Student: The target is a LUD domain-containing protein from Mortierellaceae. Its site is a mostly helical surface with adjoining loops, and the binder is a nanobody.

Target sequence: MSIPQNTNLKETHAELTKSDEKVQSLASSHYSKPASAERINAAKAALEANGFKVYVVNTRADAFEAVKNLIPAGKSINNAHSTTLEEIGFITYIKGETPWKNVHGDILAEKDPVKQAELRRIAGSTVDYYLTSVASITETGHLAHGDLSGSKVGGVAFGSANVIVVAGSNKIVKDELEAWKRQEEYALPLESARVRIAYGLPASAITHYEVIRKANPFNANRIQVIIVNEALGY

Starting nanobody: QVQLVESGGGLVQAGGSLRLSCAASGSILDIDSEGWYRQAPGKQRELVAAIYEEFGTKYADSVKGRFTLSRDNAKNTVYLQMNSLKPEDTAVYYCNVFSGKKYWGQGTQVTVSS

Structure prediction before any mutation:
């Protein structure tokens, strides 16, 4: 395996949960636990019935290999901030030499704040392959995620030519109502703890919430979903 | 284990320039935020400049137009170019990185004489 060492989910959770009592209670939440094989199969079948291209892999190493196999050499890439992508080793990998044009790295390297903001809005939303995770995959075959800035939603919803979603089986929930509950009651408090530490903000917010219910039949392979038989991210 | 090492501080006349750098003793690979804080004698530590992965580069009002924060992706190193330095810029400057957890450098002294 050539994937560099990456941040362990337990260490990230431990650090985040030290910050306040509500976040501490989330450490043992059922939302942090991987799903049974039966629930993974149900989610896969439901997503496929809704026209999504779905892969199920057993390990984060297999997920990383699947991502590499889906992105042709020479293509531009960008990614959302994602603990899942960190845990499979993708984020560390793209900081080295890769066969792709790393737009995320280009954005961060731009010294002029005005130009950087423009790159983030335009180039960052219109890449050949946009990589992200989601807050939930429903057993009814839907993908649900939110963001604060709108940049993930914009790239996922339309702007990027292809989207690769990587999600641990801990993201599988019953339906859209539980997907919203997971987002608001589990993901948002943990994300708020992260932004307090990382950015000095008082909290995060769900300014945009997107549910993708079916693949576009005129571009069915645009969104490809990798379900990993591990707990990844939050 | 990661340790942040600042360098580039020192004594400079007003109007002069200094370039601070922040290097990790190990690899810091998944960075949410990175930047510089400073603390003058008798004052609280304040943000000088930071690159936020999701929000871009931000500067304190007191340094806008004079200081430039940048990163070298190949070296995974953050630089603070400080031009047109003023006596009020005198402080200990600290590198800060958040990557799964928060890291602080030991600090480097910048002294600007009139």
């Amino acid at each position: 395996m050539s994937i560099p060492q990456n941040t362990n989910l337990k260490e990230t959770h431990a650090e985040l949960t030290k910050s306040d009592e509500k976040v501490q209670s989330l450490a043992s939440s059922h939302y942090s636990k991987p799903a049974s094989a039966e629930r993974i199969n149900a989610a896969k079948a439901a997503l496929e019935a809704n026209g999504f291209k779905v892969y199920v892999v057993n390990t984060r190493a297999d997920a990383f290999e699947a991502v590499k196999n889906l992105i042709p050499a020479g293509k531009s890439i960008n990614n959302a901030h994602s603990t899942t992508l960190e845990e499979i080793g993708f984020i560390t990998y793209i900081k080295g030499e890769t066969p792709w044009k790393n737009v995320h790295g280009d954005i961060l390297a731009e010294k002029d704040p005005v130009k950087q903001a423009e790159l983030r809005r335009i180039a960052g939303s219109t890449v050949d392959y946009y990589l992200t995770s989601v807050a939930s995959i429903t057993e009814t075959g839907h993908l649900a995620h939110g963001d604060l800035s709108g940049s993930k939603v914009g790239g996922v919803a339309f702007g990027s030519a292809n989207v690769i979603v990587v999600a641990g089986s801990n993201k599988i929930v019953k339906d859209e109502l539980e997907a919203w509950k997971r987002q608001e009651e589990y993901a948002l408090p943990l994300e708020s703890a992260r932004v307090r530490i990382a950015y000095g903000l008082p909290a995060s917010a769900i300014t945009h919430y997107e549910v993708i219910r079916k693949a576009n039949p005129f571009n069915a392979n645009r969104i490809q979903v990798i379900i990993v038989n591990e707990a990844l991210g939050y | 284990q990661v340790q942040l090492v600042e360098s580039g501080g020192g004594l400079v006349q007003a109007g002069g320039s200094l370039r601070l750098s922040c290097a990790a003793s190990g690899s810091i690979l998944d960075i949410d935020s990175e930047g510089w804080y400073r603390q003058a004698p008798g004052k609280q530590r304040e943000l000088v400049a930071a690159i936020y992965e999701e929000f871009g580069t931000k500067y304190a009002d007191s340094v806008k137009g004079r200081f430039t924060l940048s990163r070298d992706n190949a070296k995974n190193t953050v630089y603070l170019q400080m031009n047109s330095l003023k006596p009020e810029d005198t402080a200990v400057y600290y590198c800060n990185v958040f990557s799964g957890k928060k890291y602080w450098g030991q600090g480097t002294q910048v002294t600007v004489s009139s």

Tutor: Every structure and outcome here is computed, and none is measured. Numbering runs sequentially along each chain, without an antibody scheme. Each candidate modifies the running best, initially this nanobody.

Student: In CDR3, Lys102 rests against target Ile197. What does Lys102→Leu do to predicted affinity?

Tutor: Lowers it, so lysine stays. No reliable pose emerges, leaving no contacts to explain why.

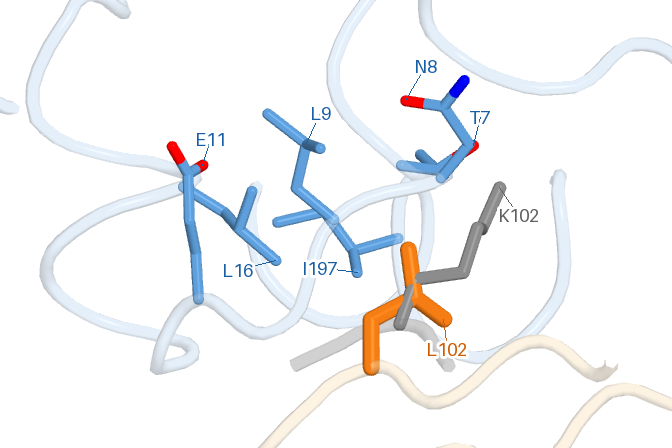
Lys102→Leu near target Leu16 and Ile197, with the old side chain gray, the new one orange and target residues blue. Dashes in these pictures mark polar contacts in a single prediction; the description keeps to bonds found in a majority of the models.

Student: Glu54 in CDR2 salt-bridges target Arg194, hydrogen-bonds Tyr199 and touches His81, but lies near acidic Glu191. Is the predicted effect of Glu54→Trp positive, negative or null?

Tutor: Negative, and the binder's placement becomes uncertain. The salt bridge probably outweighs any repulsion, and tryptophan may also be too bulky.

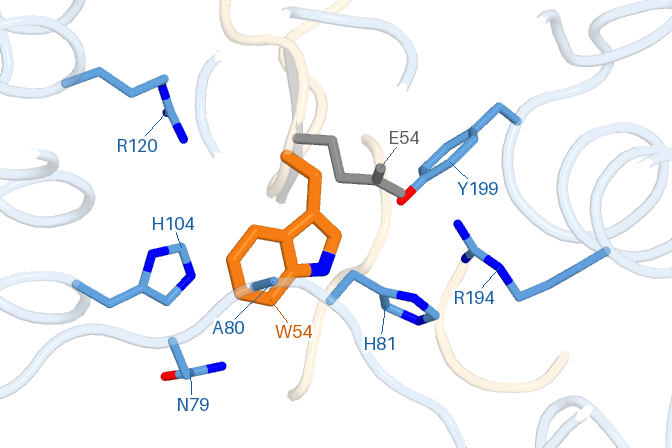
Glu54→Trp with target His81, Arg194 and Tyr199.

Student: Neighbouring Glu53 touches target His81, hydrogen-bonds His104 and bonds to Arg120 through its own backbone. Does Glu53→Thr tighten or loosen the modelled complex?

Tutor: It loosens it. There is no trustworthy pose, but losing the carboxylate may matter.

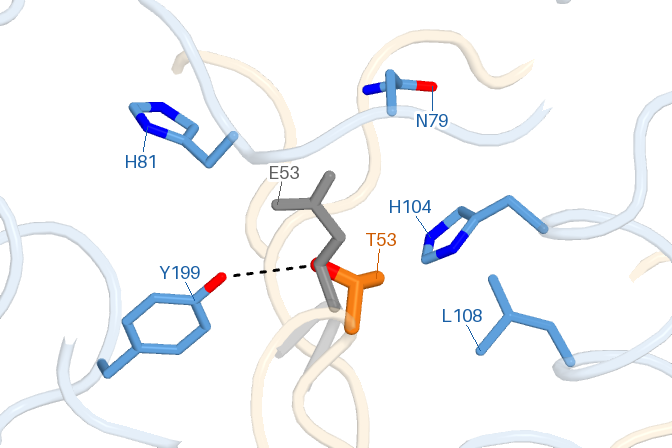
Glu53→Thr with target His81 and His104.

Student: Lys101 in CDR3 only grazes target Glu15. Would Lys101→Arg help or hurt the predicted interaction?

Tutor: Neither, really, so it isn't kept. Arginine meets target Thr12 while binder Glu53 leaves target His81, perhaps an even trade.

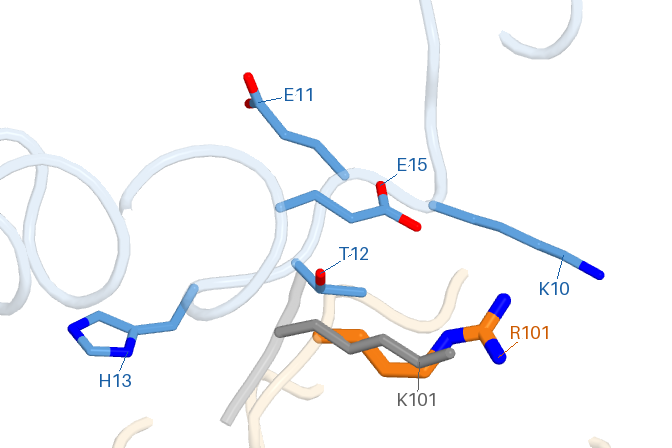
Lys101→Arg with target Thr12 and Glu15.

Student: Back at Glu53, partner to target His104, does the Glu53→Gln candidate gain or lose predicted affinity?

Tutor: It loses some, and cannot be placed with confidence. Glutamine is similar in size but neutral, which suggests the charge counts.

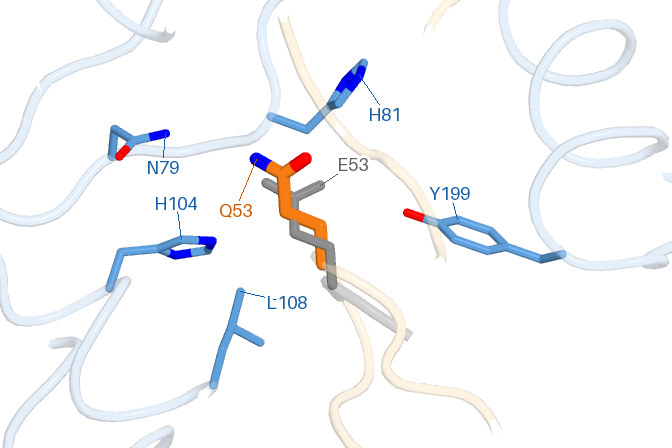
Glu53→Gln with target His81 and His104.

Student: Glu53→Asp shortens that side chain lying against target His81 and His104. Does it favour or disfavour predicted binding?

Tutor: Favours it, and this becomes the running best. Aspartate keeps the hydrogen bonds to target His104 and Arg120 but stops packing against either histidine. A shorter acid plausibly fits more easily.

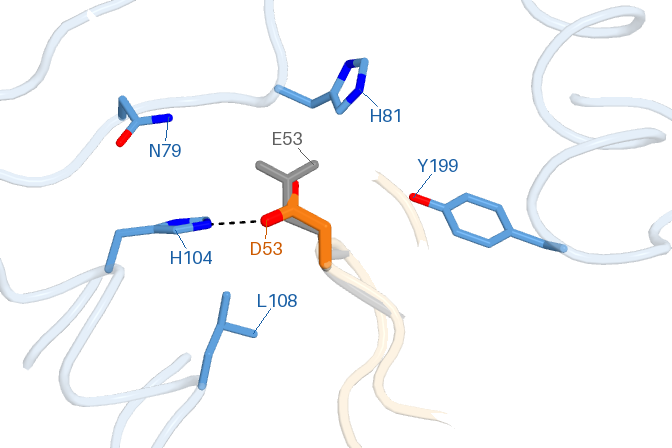
Glu53→Asp with target His81 and His104.

Student: Ser27 in CDR1 has no lasting target contact. Tell me what Ser27→Glu does to computed affinity.

Tutor: Leaves it about unchanged, so serine stays. Glutamate finds no steady partner either, which is probably why.

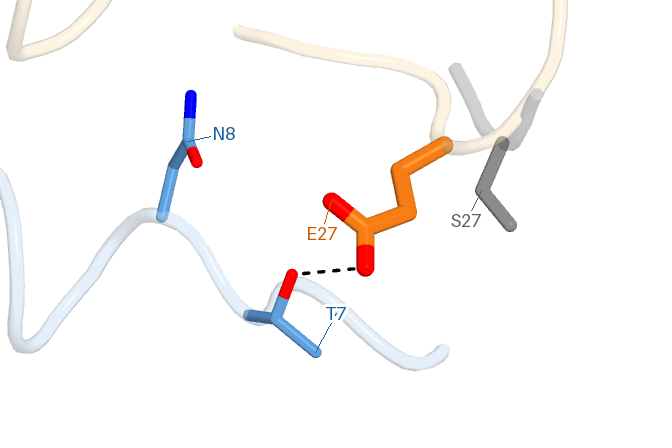
Ser27→Glu with target Thr7 and Asn8.

Student: In CDR3, Gly100 brushes target Lys10 and Glu15, while Lys102 meets target Ile197. Is the predicted effect of Gly100→Arg/Lys102→Arg positive, negative or null?

Tutor: Positive, and both carry forward. Arg100 salt-bridges target Glu86 and Glu87 and makes a backbone-to-backbone hydrogen bond with His13. Binder Arg102 bonds to the backbone of target Ile197. CDR1 contacts also rearrange, with Ile28 gaining a bond to target Thr92 and Ser33 losing its bond to target Ala198. Matching the acidic patch probably helps, though neither change is isolated.

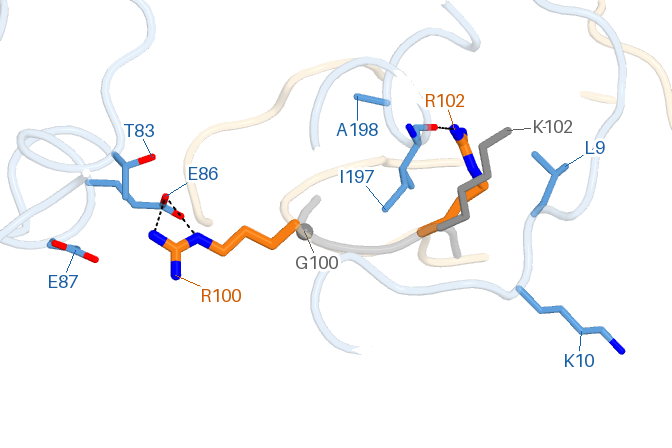
Gly100→Arg/Lys102→Arg with target Glu86, Glu87 and Ile197.

Student: Asp30 in CDR1 sits against target His81, Glu86 and Ile91 and hydrogen-bonds the Ser82 backbone. In the model, does Asp30→Leu tighten or loosen the complex?

Tutor: It tightens it, giving a new running best. Leucine trades the bond to target Ser82 for packing and keeps the other contacts, including its backbone bond to Glu86. It likely suits hydrophobic Ile91 and avoids setting an acid beside Glu86.

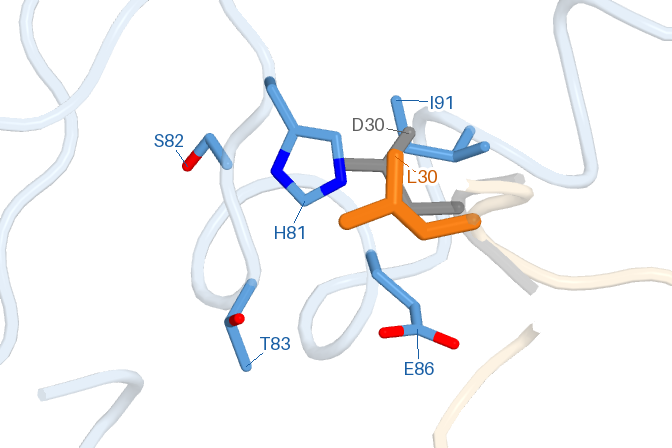
Asp30→Leu with target His81, Ser82, Glu86 and Ile91.

Student: Asp53 now touches target His81, besides bonding to His104 and Arg120. Would Asp53→Glu help or hurt here?

Tutor: Hurt, by prediction, so aspartate stays. Glutamate packs against both target histidines and bonds to His104, but loses the backbone bond to Arg120. Its extra length may displace the loop.

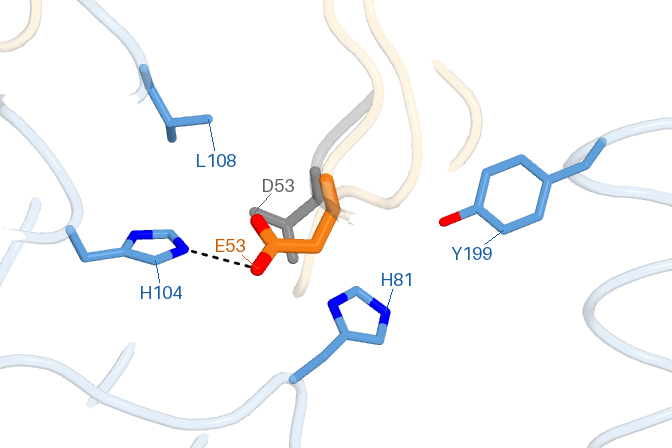
Asp53→Glu with target His81 and His104.

Student: Tyr59 in CDR2 skims target Lys111 and Pro113. In CDR3, Phe98 covers target Ile197 and Ala198, and Arg100 pairs with target Glu86. Does Tyr59→Glu/Phe98→Gln/Arg100→Trp gain or lose predicted affinity?

Tutor: It loses a great deal, and the pose shifts. Trp100 meets target Thr12, Glu15 and Arg194, while binder Glu59 and Gln98 make scant contact. Losing the salt bridge and aromatic packing probably costs, but the blame can't be divided.

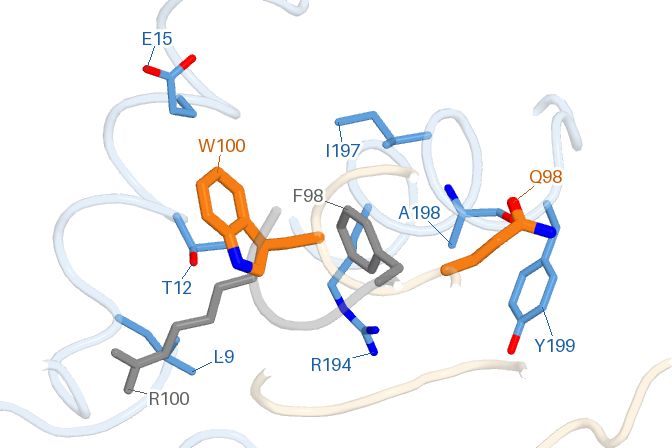
Arg100→Trp/Phe98→Gln with target Thr12, Glu15, Ile197 and Ala198.

Student: Asp53 bonds to target His104, Phe55 nestles against target Leu148, Tyr199 and Leu201, and binder Lys101 has no steady partner. Does Asp53→His/Phe55→Leu/Lys101→Leu favour or disfavour predicted binding?

Tutor: Strongly disfavours it, and the binder moves. His53 exchanges its bond to target His104 for contact with Leu108. Binder Leu55 keeps only target Tyr199, and Leu101 reaches target Thr12. The missing acid and reduced hydrophobic coverage are both suspects.

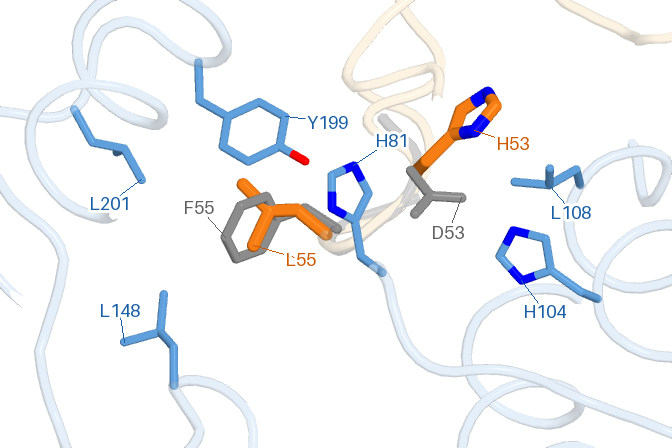
Asp53→His/Phe55→Leu with target His104, Leu148, Tyr199 and Leu201.

Student: Asp32 in CDR1 hydrogen-bonds target His81 and salt-bridges Arg194. In CDR2, Ile51 grazes target Leu108, and Tyr59 grazes target Lys111 and Pro113. What does Asp32→Ala/Ile51→Val/Tyr59→Trp do to expected affinity?

Tutor: Lowers it sharply, with no dependable pose. Alanine cannot make aspartate's polar contacts, a plausible cause, though the other changes may contribute.

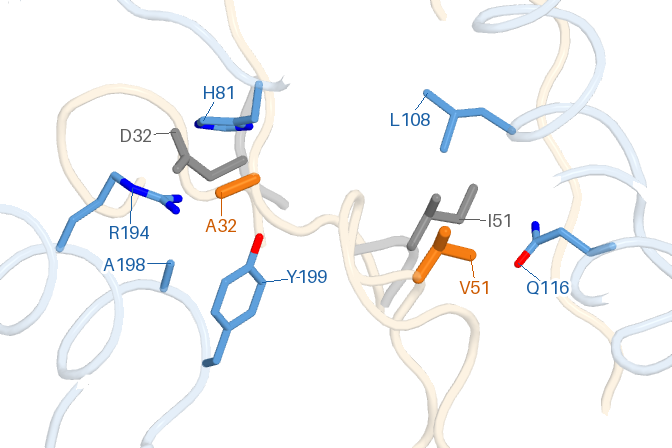
Asp32→Ala/Ile51→Val with target His81, Leu108 and Arg194.

Student: Phe98 lies on target Ile197 and Ala198. Is the computed effect of Phe98→Tyr positive, negative or null?

Tutor: Essentially null, and the running best stands. Tyrosine covers the same residues, so its hydroxyl seems to add little.

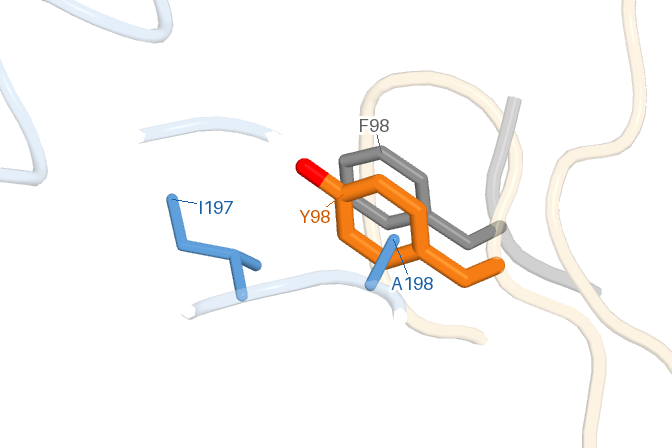
Phe98→Tyr with target Ile197 and Ala198.

Student: Ile51 hardly reaches target Leu108. Does Ile51→Asn tighten or loosen the modelled complex?

Tutor: It loosens it greatly. Asparagine only brushes target Leu108 and Gln116, but binder Asp53 and Glu54 leave target His81 and gain contacts with Arg120. Isoleucine may support CDR2's shape, since its own target contacts don't explain the loss.

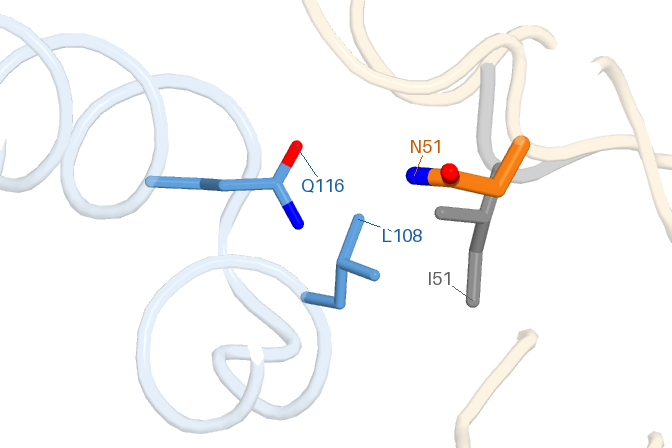
Ile51→Asn with target Leu108 and Gln116.

Student: Leu29 in CDR1 touches target Glu86, Tyr52 in CDR2 touches target Tyr199, and Phe98 covers target Ile197 and Ala198. Would Leu29→Gly/Tyr52→Leu/Phe98→Tyr help or hurt the predicted interaction?

Tutor: Help, and all three are kept. Gly29's backbone bonds to target Lys95, while Leu52 and Tyr98 preserve their predecessors' contacts. Framework Thr68 meets target Lys111, and binder Ile28 loses target Thr92 and Lys95. Glycine may let CDR1 settle differently, but no single change can take the credit, and Phe98→Tyr alone is neutral.

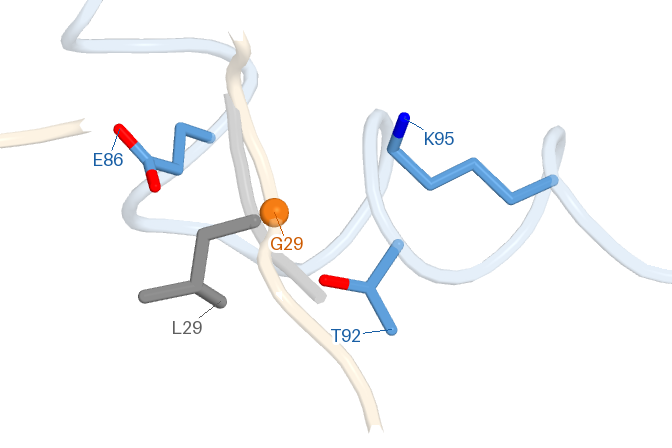
Leu29→Gly with target Glu86, Thr92 and Lys95.

Student: Gly29 bonds to target Lys95, Leu30 lies against target His81, Glu86 and Ile91, and binder Asp32 engages target His81 and Arg194. Does Gly29→Asp/Leu30→Thr/Asp32→Leu gain or lose predicted affinity?

Tutor: It loses heavily and is dropped. Asp29 lacks the bond to target Lys95 and sits near like-charged Glu86. Binder Thr30 bonds to target Glu86 but leaves His81 and Ile91. Binder Leu32 still packs, without the salt bridge or hydrogen bond. Any of these could contribute.

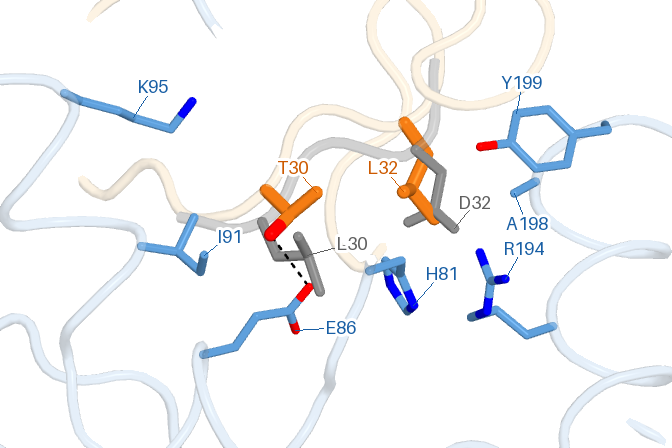
Asp32→Leu/Leu30→Thr with target His81, Glu86, Ile91 and Arg194.

Student: Which design comes out best overall?

Tutor: The one carrying Leu29→Gly/Asp30→Leu/Tyr52→Leu/Glu53→Asp/Phe98→Tyr/Gly100→Arg/Lys102→Arg. It is predicted to bind far better than the start, with a confidently modelled interface.

Final sequence: QVQLVESGGGLVQAGGSLRLSCAASGSIGLIDSEGWYRQAPGKQRELVAAILDEFGTKYADSVKGRFTLSRDNAKNTVYLQMNSLKPEDTAVYYCNVYSRKRYWGQGTQVTVSS

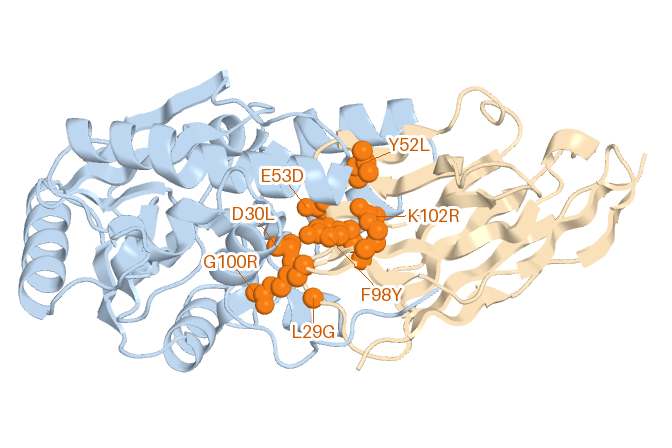
The whole final complex, with the target pale blue, the binder pale orange and side chains that differ from the start as orange spheres.

Student: So what does this target want from a binder?

Tutor: The predictions favour acids at binder positions 32 and 54, facing target Arg194, and the short acid aspartate at 53, beside target His104. They favour leucine at binder 30 against target Ile91, and isoleucine at binder 51, probably as loop support.

On evidence mostly from combined changes, they also favour Phe55 on target Leu148, Tyr199 and Leu201, and either phenylalanine or tyrosine at binder 98 over target Ile197 and Ala198. The same goes for arginines at binder 100 and 102, reaching target Glu86 and the Ile197 backbone, and for binder Gly29 together with Leu52.

They argue against putting acids beside target Glu86, removing the binder's paired charges, shrinking its aromatic contacts at 55 and 98, or assuming that a residue with little target contact is free to change.